Researcher: How does a nanobody grip a site where oily side chains sit among lysines and exposed backbone? The protein in question is the polyhydroxyalkanoic acid system protein of a Halobacteriovoraceae bacterium.

Target: MDKTIQYDKTANKDEAYEAVKKAITPETIAKFKVSADLDYRDGDKKILAKGKGFELKIDFMEDQLGIDLSLSFMLKPFKPKIIEGLEKQLVRIV

Starting nanobody: DVQLVESGGGLVQPGGSLRLSCAASESIANIFLLAWYRQGPGEQRELVAVISSGGKTTYADSVKGRFTISRDNAKNMVYLLMSNLRPEDTAVYYCNRVFGGPWGQGTQVTVSS

The two are predicted to dock like this:
Amino acid sequence: MDKTIQYDKTANKDEAYEAVKKAITPETIAKFKVSADLDYRDGDKKILAKGKGFELKIDFMEDQLGIDLSLSFMLKPFKPKIIEGLEKQLVRIV
Amino acid sequence: DVQLVESGGGLVQPGGSLRLSCAASESIANIFLLAWYRQGPGEQRELVAVISSGGKTTYADSVKGRFTISRDNAKNMVYLLMSNLRPEDTAVYYCNRVFGGPWGQGTQVTVSS
Repeated sequence: MDKTIQYDKTANKDEAYEAVKKAITPETIAKFKVSADLDYRDGDKKILAKGKGFELKIDFMEDQLGIDLSLSFMLKPFKPKIIEGLEKQLVRIV
Repeated sequence: DVQLVESGGGLVQPGGSLRLSCAASESIANIFLLAWYRQGPGEQRELVAVISSGGKTTYADSVKGRFTISRDNAKNMVYLLMSNLRPEDTAVYYCNRVFGGPWGQGTQVTVSS
């Protein structure tokens, strides 16, 4: 788990999952100029985003979500700033 | 939708140099990661060099010390300075946002053996 975020604006994992699912759509990804394949795993309450050189997993747990970001070797030095940006967006939602 | 147009490729002898240019249709100032990729004959497109908005760079081991990526946000340009070129650098070179959308036409670099 690269980062965990406690729920604040949502009451549970179901609420948090739905909130993030509404925020991370093909439309919003295109708005931020990111190309990724999205996999919404409603049963497991997991969101997977895969693109060229990265894989992002968001796991929704009882009171927090977890972020796992895998990057290709050449992108790894940028991981802290990418995680910081993701955290800033997610804390506004959950 | 930012269009990125590559140019500056050509035929060069081993040991030679080329500077590739990438012109963006819109401001690149807010694009965190910009990169050069290449695709050799029969190969997958691979990442060659990356530059962040803050100027931090990374390079593939095969080009480290020979290639330099730079960006000019004021001119909406990304550059790749290639030095000491080798036949294995022969490829179509592409500029794009890291994690980004559609590919341009690329620019062919051919290093004669």

Modeller: It has to cover nonpolar surface while leaving polar groups with partners. The target offers helical M74, L75, P77, F78, K81 and I82, strand residues F54 and L71, and loops carrying K33, V34, S35 and K52. Every structure and outcome here is computed, not measured. Numbering is sequential along each chain, with no antibody scheme, and each round is compared with the template, the best design so far.

Researcher: The binder's F32, in CDR1, rests against target F78, K81 and I82. What does F32N do?

Modeller: It ranks worse. Asparagine only grazes K81, and is probably too short and polar to cover this helical patch.

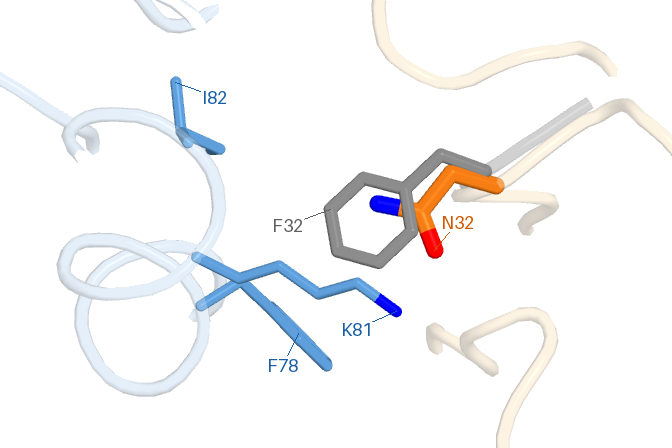
F32N beside target F78, K81 and I82, with the old side chain gray, the new one orange and target residues blue. Each close-up shows one of several predicted models, with close polar atoms joined by dashes; the discussion ignores those that don't recur across predictions.

Researcher: And F32T at that patch, together with Y59R in CDR2, where the tyrosine brushes target M74?

Modeller: The pair is predicted to weaken binding. T32 retains only K81, although binder L33 picks up target I82, and R59 still just brushes M74. Losing the ring is the likelier cause, but it is not isolated.

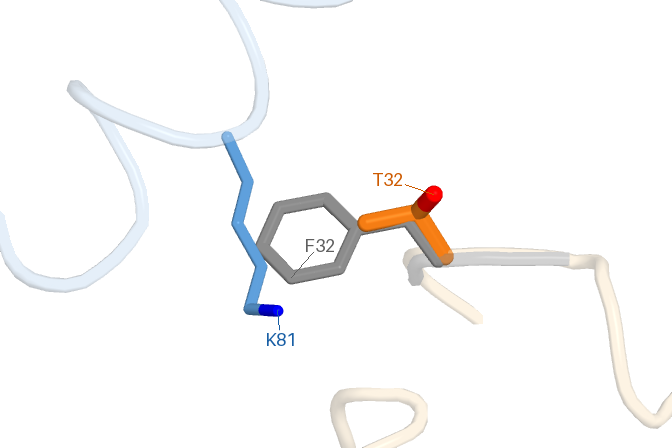
F32T near target K81, with the old binder overlaid on the new pose.

Researcher: In CDR3, R97 lies against target K33. What about R97S?

Modeller: That ranks better and becomes the template. S97 and binder G100 form backbone hydrogen bonds to target K52, and binder F99 gains target V34. Removing a positive charge near lysines may let the loop settle.

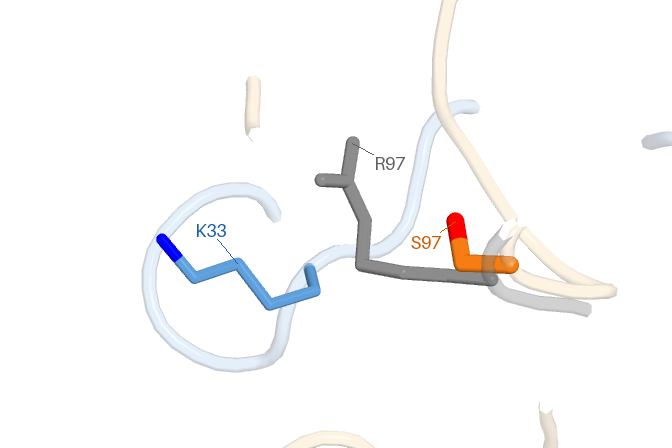
R97S beside target K33.

Researcher: Next come V98E and F99Q. The binder's V98 touches target L75, while F99 contacts target V34, F54, L71 and I82 and pairs backbones with S35.

Modeller: Predicted binding is far weaker, and no reliable pose emerges, so new contacts cannot be described. Polar side chains plausibly suit this oily pocket poorly, though either substitution could be responsible.

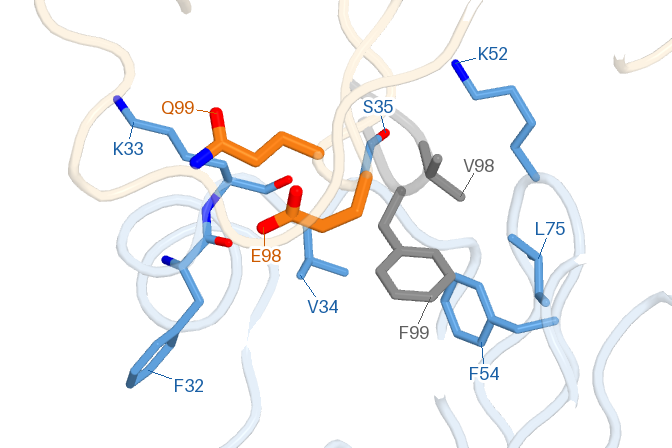
V98E and F99Q near target V34, S35, F54 and L75, with the variant overlaid on the earlier pose.

Researcher: Back to the ring against target F78, K81 and I82. How does F32S fare?

Modeller: Worse than the template. Serine holds no lasting contact. Binder S97 and G100 gain hydrogen bonds to the backbone of target K33, but binder E26 loses its salt bridge to that lysine. Again, a small side chain seems to leave the helix uncovered.

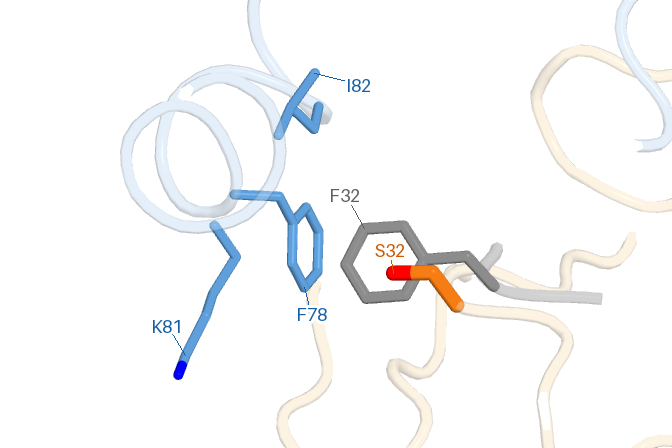
F32S with target F78, K81 and I82.

Researcher: Suppose F32Y at that same patch accompanies S97Y, where serine has a backbone hydrogen bond to target K52.

Modeller: Together they are predicted to strengthen binding, and both enter the template. Y32 preserves the phenylalanine's contacts, while Y97 keeps the K52 bond and leans on target K33. Binder K56 adds packing against target P77, and G100 pairs backbones with K33. An uncharged ring may suit lysine's hydrocarbon stem, but neither substitution can take sole credit.

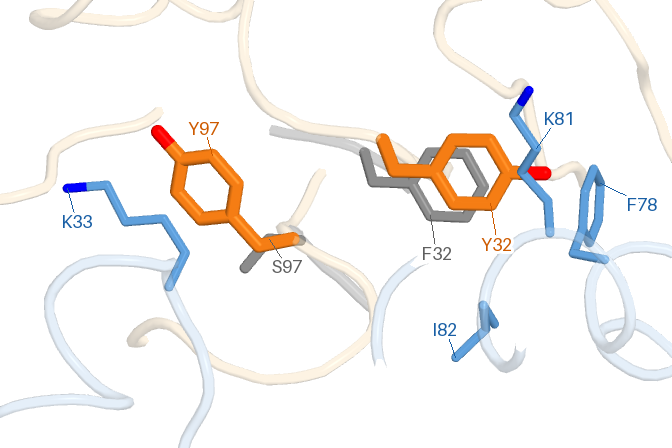
F32Y and S97Y among target K33, F78, K81 and I82.

Researcher: T58 in CDR2 hydrogen-bonds to the backbone of target M74 and touches P77 and F78. What happens with T58W?

Modeller: The design ranks worse. Tryptophan contacts M74 and F78 but gives up the hydrogen bond and P77. Binder V50 also leaves target L75, and binder W103 leaves target K52, suggesting that the bulk shifts the fit.

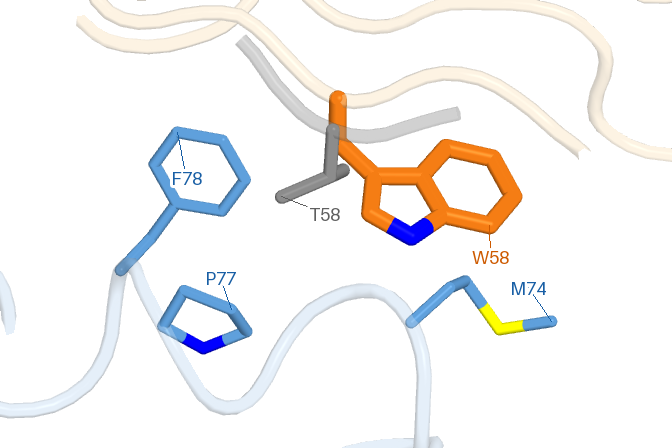
T58W with target M74, P77 and F78.

Researcher: What if T58W, at that same spot, comes with K56M? The binder's K56 hydrogen-bonds to the backbone of target P77 and lies against P77 and F78.

Modeller: This too is predicted to weaken binding. The tryptophan's losses recur, and methionine, unable to donate a side-chain hydrogen bond, touches only F78. It offers no rescue, though its own effect is unclear.

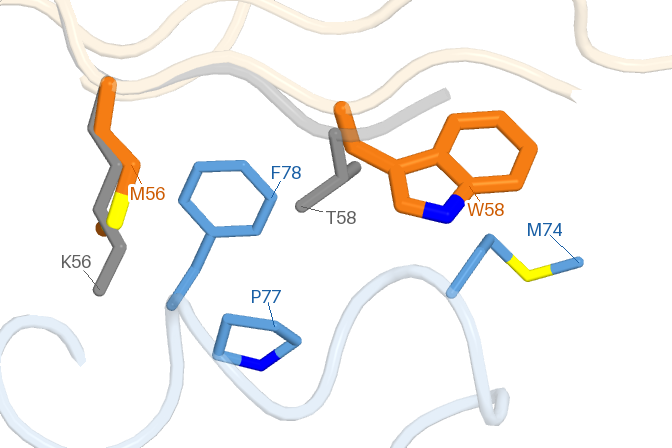
K56M and T58W with target M74, P77 and F78.

Researcher: Now L33W and T58S. The binder's L33, in CDR1, touches target F78, and T58 has its M74 bond and its P77 and F78 contacts.

Modeller: That combination ranks far worse. W33 spreads over F78, K81 and I82, while binder Y32 loses F78 and K81, so the new ring may crowd out its neighbor. S58 keeps the bond and F78 but loses P77. Elsewhere, binder Y37 gains target K52 and binder V2 loses target K33.

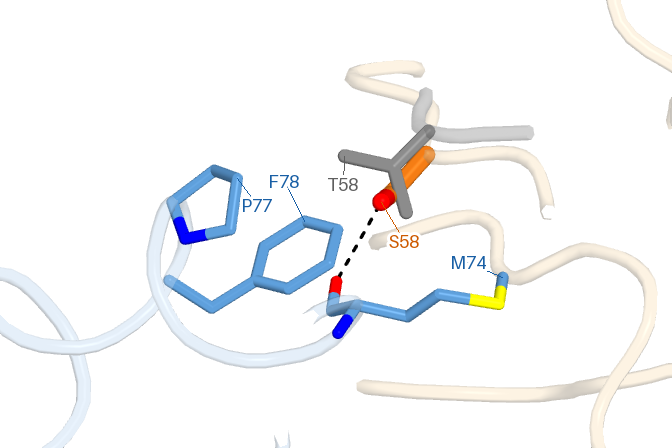
T58S with target M74, P77 and F78.

Researcher: In CDR3, N96 scarcely reaches target K52, while G100 makes backbone hydrogen bonds with target K33 and K52. What of N96W with G100E?

Modeller: Binding is predicted to weaken. W96 finds no stable contact. E100 lies against K33 without a salt bridge and loses the glycine's bonds, and binder Y97 loses its K52 bond. The loop's backbone fit probably suffers, through either substitution or both.

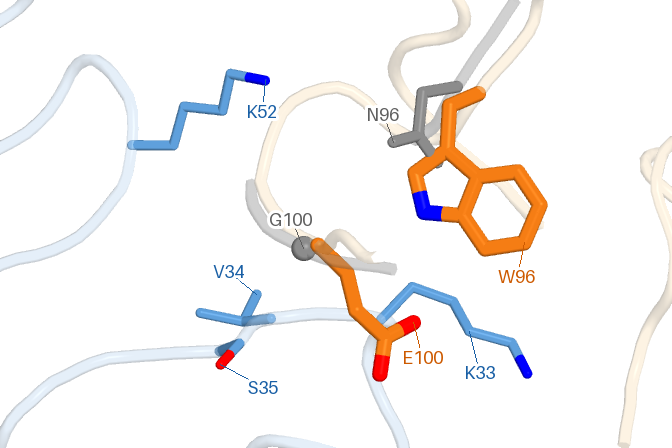
N96W and G100E near target K33, V34, S35 and K52.

Researcher: Take T58S alone, where threonine bonds to target M74 and touches P77 and F78.

Modeller: The ranking is essentially unchanged, and the template stays. Serine keeps the hydrogen bond and F78, so the hydroxyl appears to matter more than the lost P77 contact. This also points to L33W as the main liability in the earlier pair.

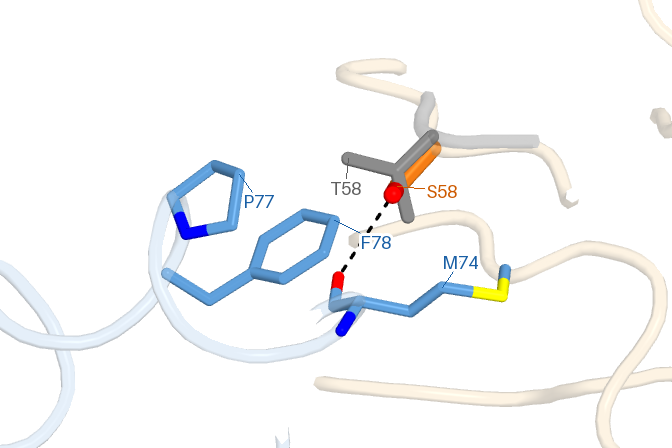
T58S alone beside target M74, P77 and F78.

Researcher: Consider Y32D with F99L. The binder's Y32 covers target F78, K81 and I82, and F99 contacts target V34, F54, L71, L75 and I82 while pairing backbones with S35.

Modeller: They rank far worse. D32 forms a salt bridge with K81, and binder S53 hydrogen-bonds to it, but position 32 loses F78 and I82. L99 keeps only V34, F54 and the S35 bond, and binder E26 loses its bridge to target K33. The new polar contacts apparently cannot replace the nonpolar coverage, though the blame cannot be divided.

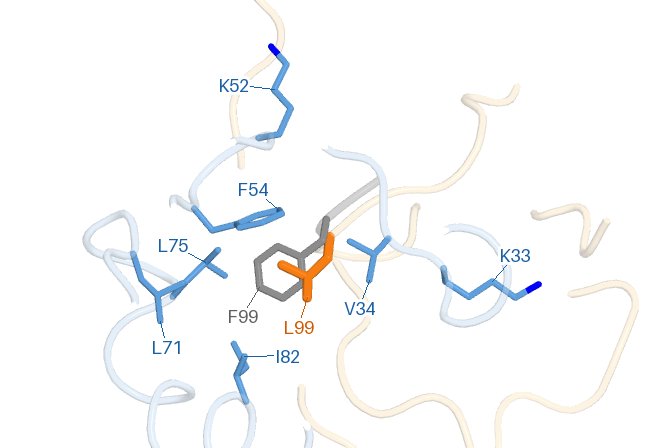
F99L among target V34, F54, L71, L75 and I82.

Researcher: How about K56R, where the lysine bonds to the backbone of target P77 and touches P77 and F78?

Modeller: Predicted binding stays about level, so lysine remains. Arginine reproduces those contacts, as might be expected of another long hydrogen-bond donor.

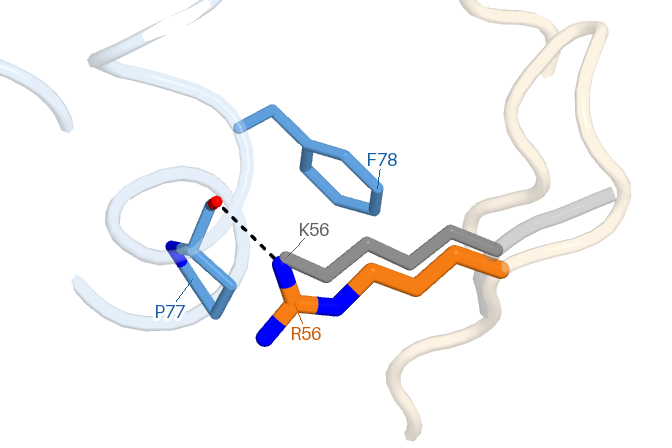
K56R with target P77 and F78.

Researcher: And G100Y, at the glycine whose backbone bonds with target K33 and K52?

Modeller: It ranks better and joins the template. Y100 keeps the K52 bond and trades the K33 bond for packing against that lysine. Binder G101 gains a backbone hydrogen bond to target S35, while binder V2 loses K33. A ring along the lysine's stem, with the loop still anchored, probably outweighs the losses.

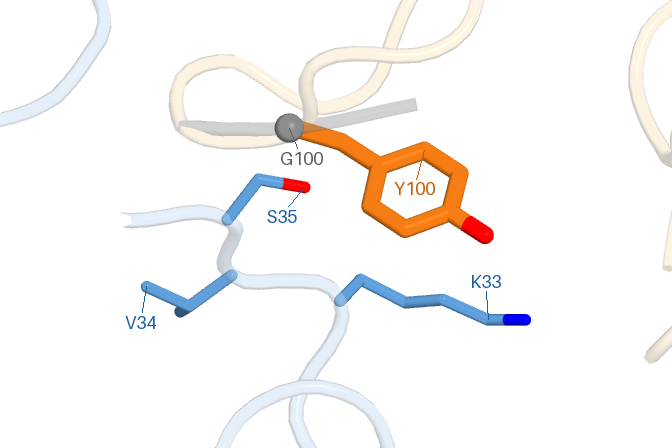
G100Y beside target K33, V34 and S35.

Researcher: That neighboring G101 now has its backbone bond to target S35. What does G101N do?

Modeller: It makes little difference to the ranking and is not kept. Asparagine retains the bond and adds packing on S35, but binder Y97 loses its bond to target K52. The changes may cancel.

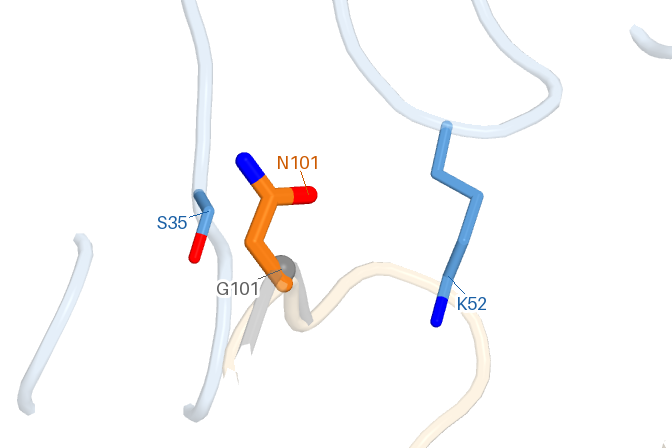
G101N near target S35 and K52.

Researcher: Then K56I with Y97R. The binder's K56 bonds to the backbone of target P77 and touches F78, and Y97 leans on target K33 and bonds to K52.

Modeller: These are predicted to weaken binding greatly. I56 keeps only F78, and R97 has no persistent contact. Binder G101 and P102 move onto K33, but E26 loses its salt bridge, F99 loses target V34, and Y100 loses its K52 bond. Restoring the positive charge may unsettle CDR3, consistent with R97S, though K56I could contribute.

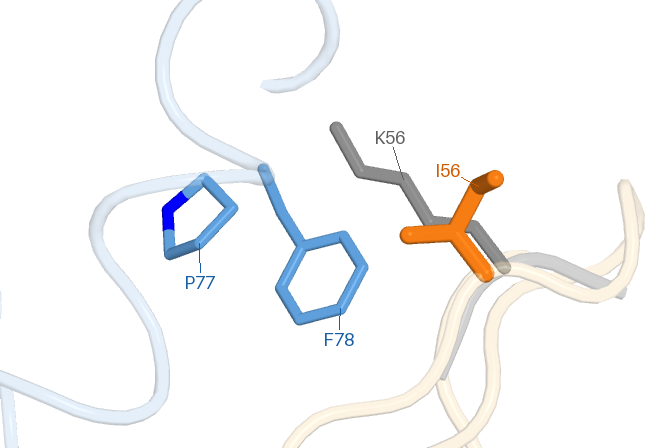
K56I with target P77 and F78.

Researcher: Which design comes out best overall?

Modeller: The one carrying F32Y, R97Y and G100Y relative to the start. It ranks far better than the starting nanobody, with a confidently predicted interface.

Final design: DVQLVESGGGLVQPGGSLRLSCAASESIANIYLLAWYRQGPGEQRELVAVISSGGKTTYADSVKGRFTISRDNAKNMVYLLMSNLRPEDTAVYYCNYVFYGPWGQGTQVTVSS

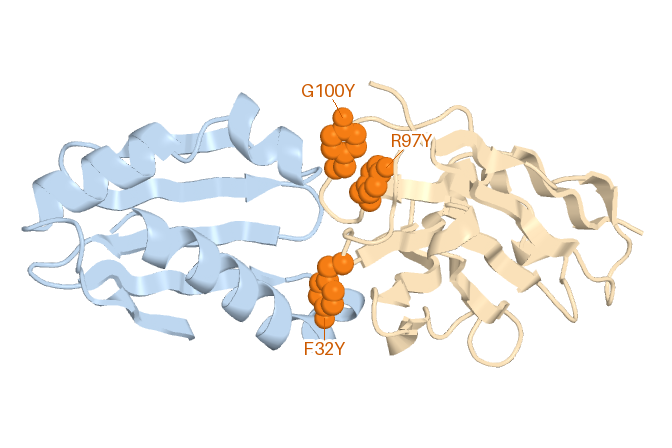
The final complex, with the target pale blue, the binder pale orange and side chains that differ from the start as orange spheres.

Researcher: So what does this target want from a binder?

Modeller: The predictions favor aromatic cover for its nonpolar surface: a ring at binder position 32 over target F78, K81 and I82, and binder F99 in the pocket of target V34, F54, L71, L75 and I82, beside a nonpolar V98. The evidence for 98 and 99 comes only from paired substitutions.

Around target K33, they favor uncharged residues at binder 97 and 100, tyrosines in the best design, with CDR3 backbone bonds to target K52 and S35 and the salt bridge from binder E26. Along the backbone of target M74 and P77, a small hydroxyl side chain suits binder 58, and lysine or arginine suits 56.

They disfavor small polar residues at binder 32, arginine at 97 and tryptophan at 58, and probably also tryptophan at 33 and polar side chains in the oily pocket.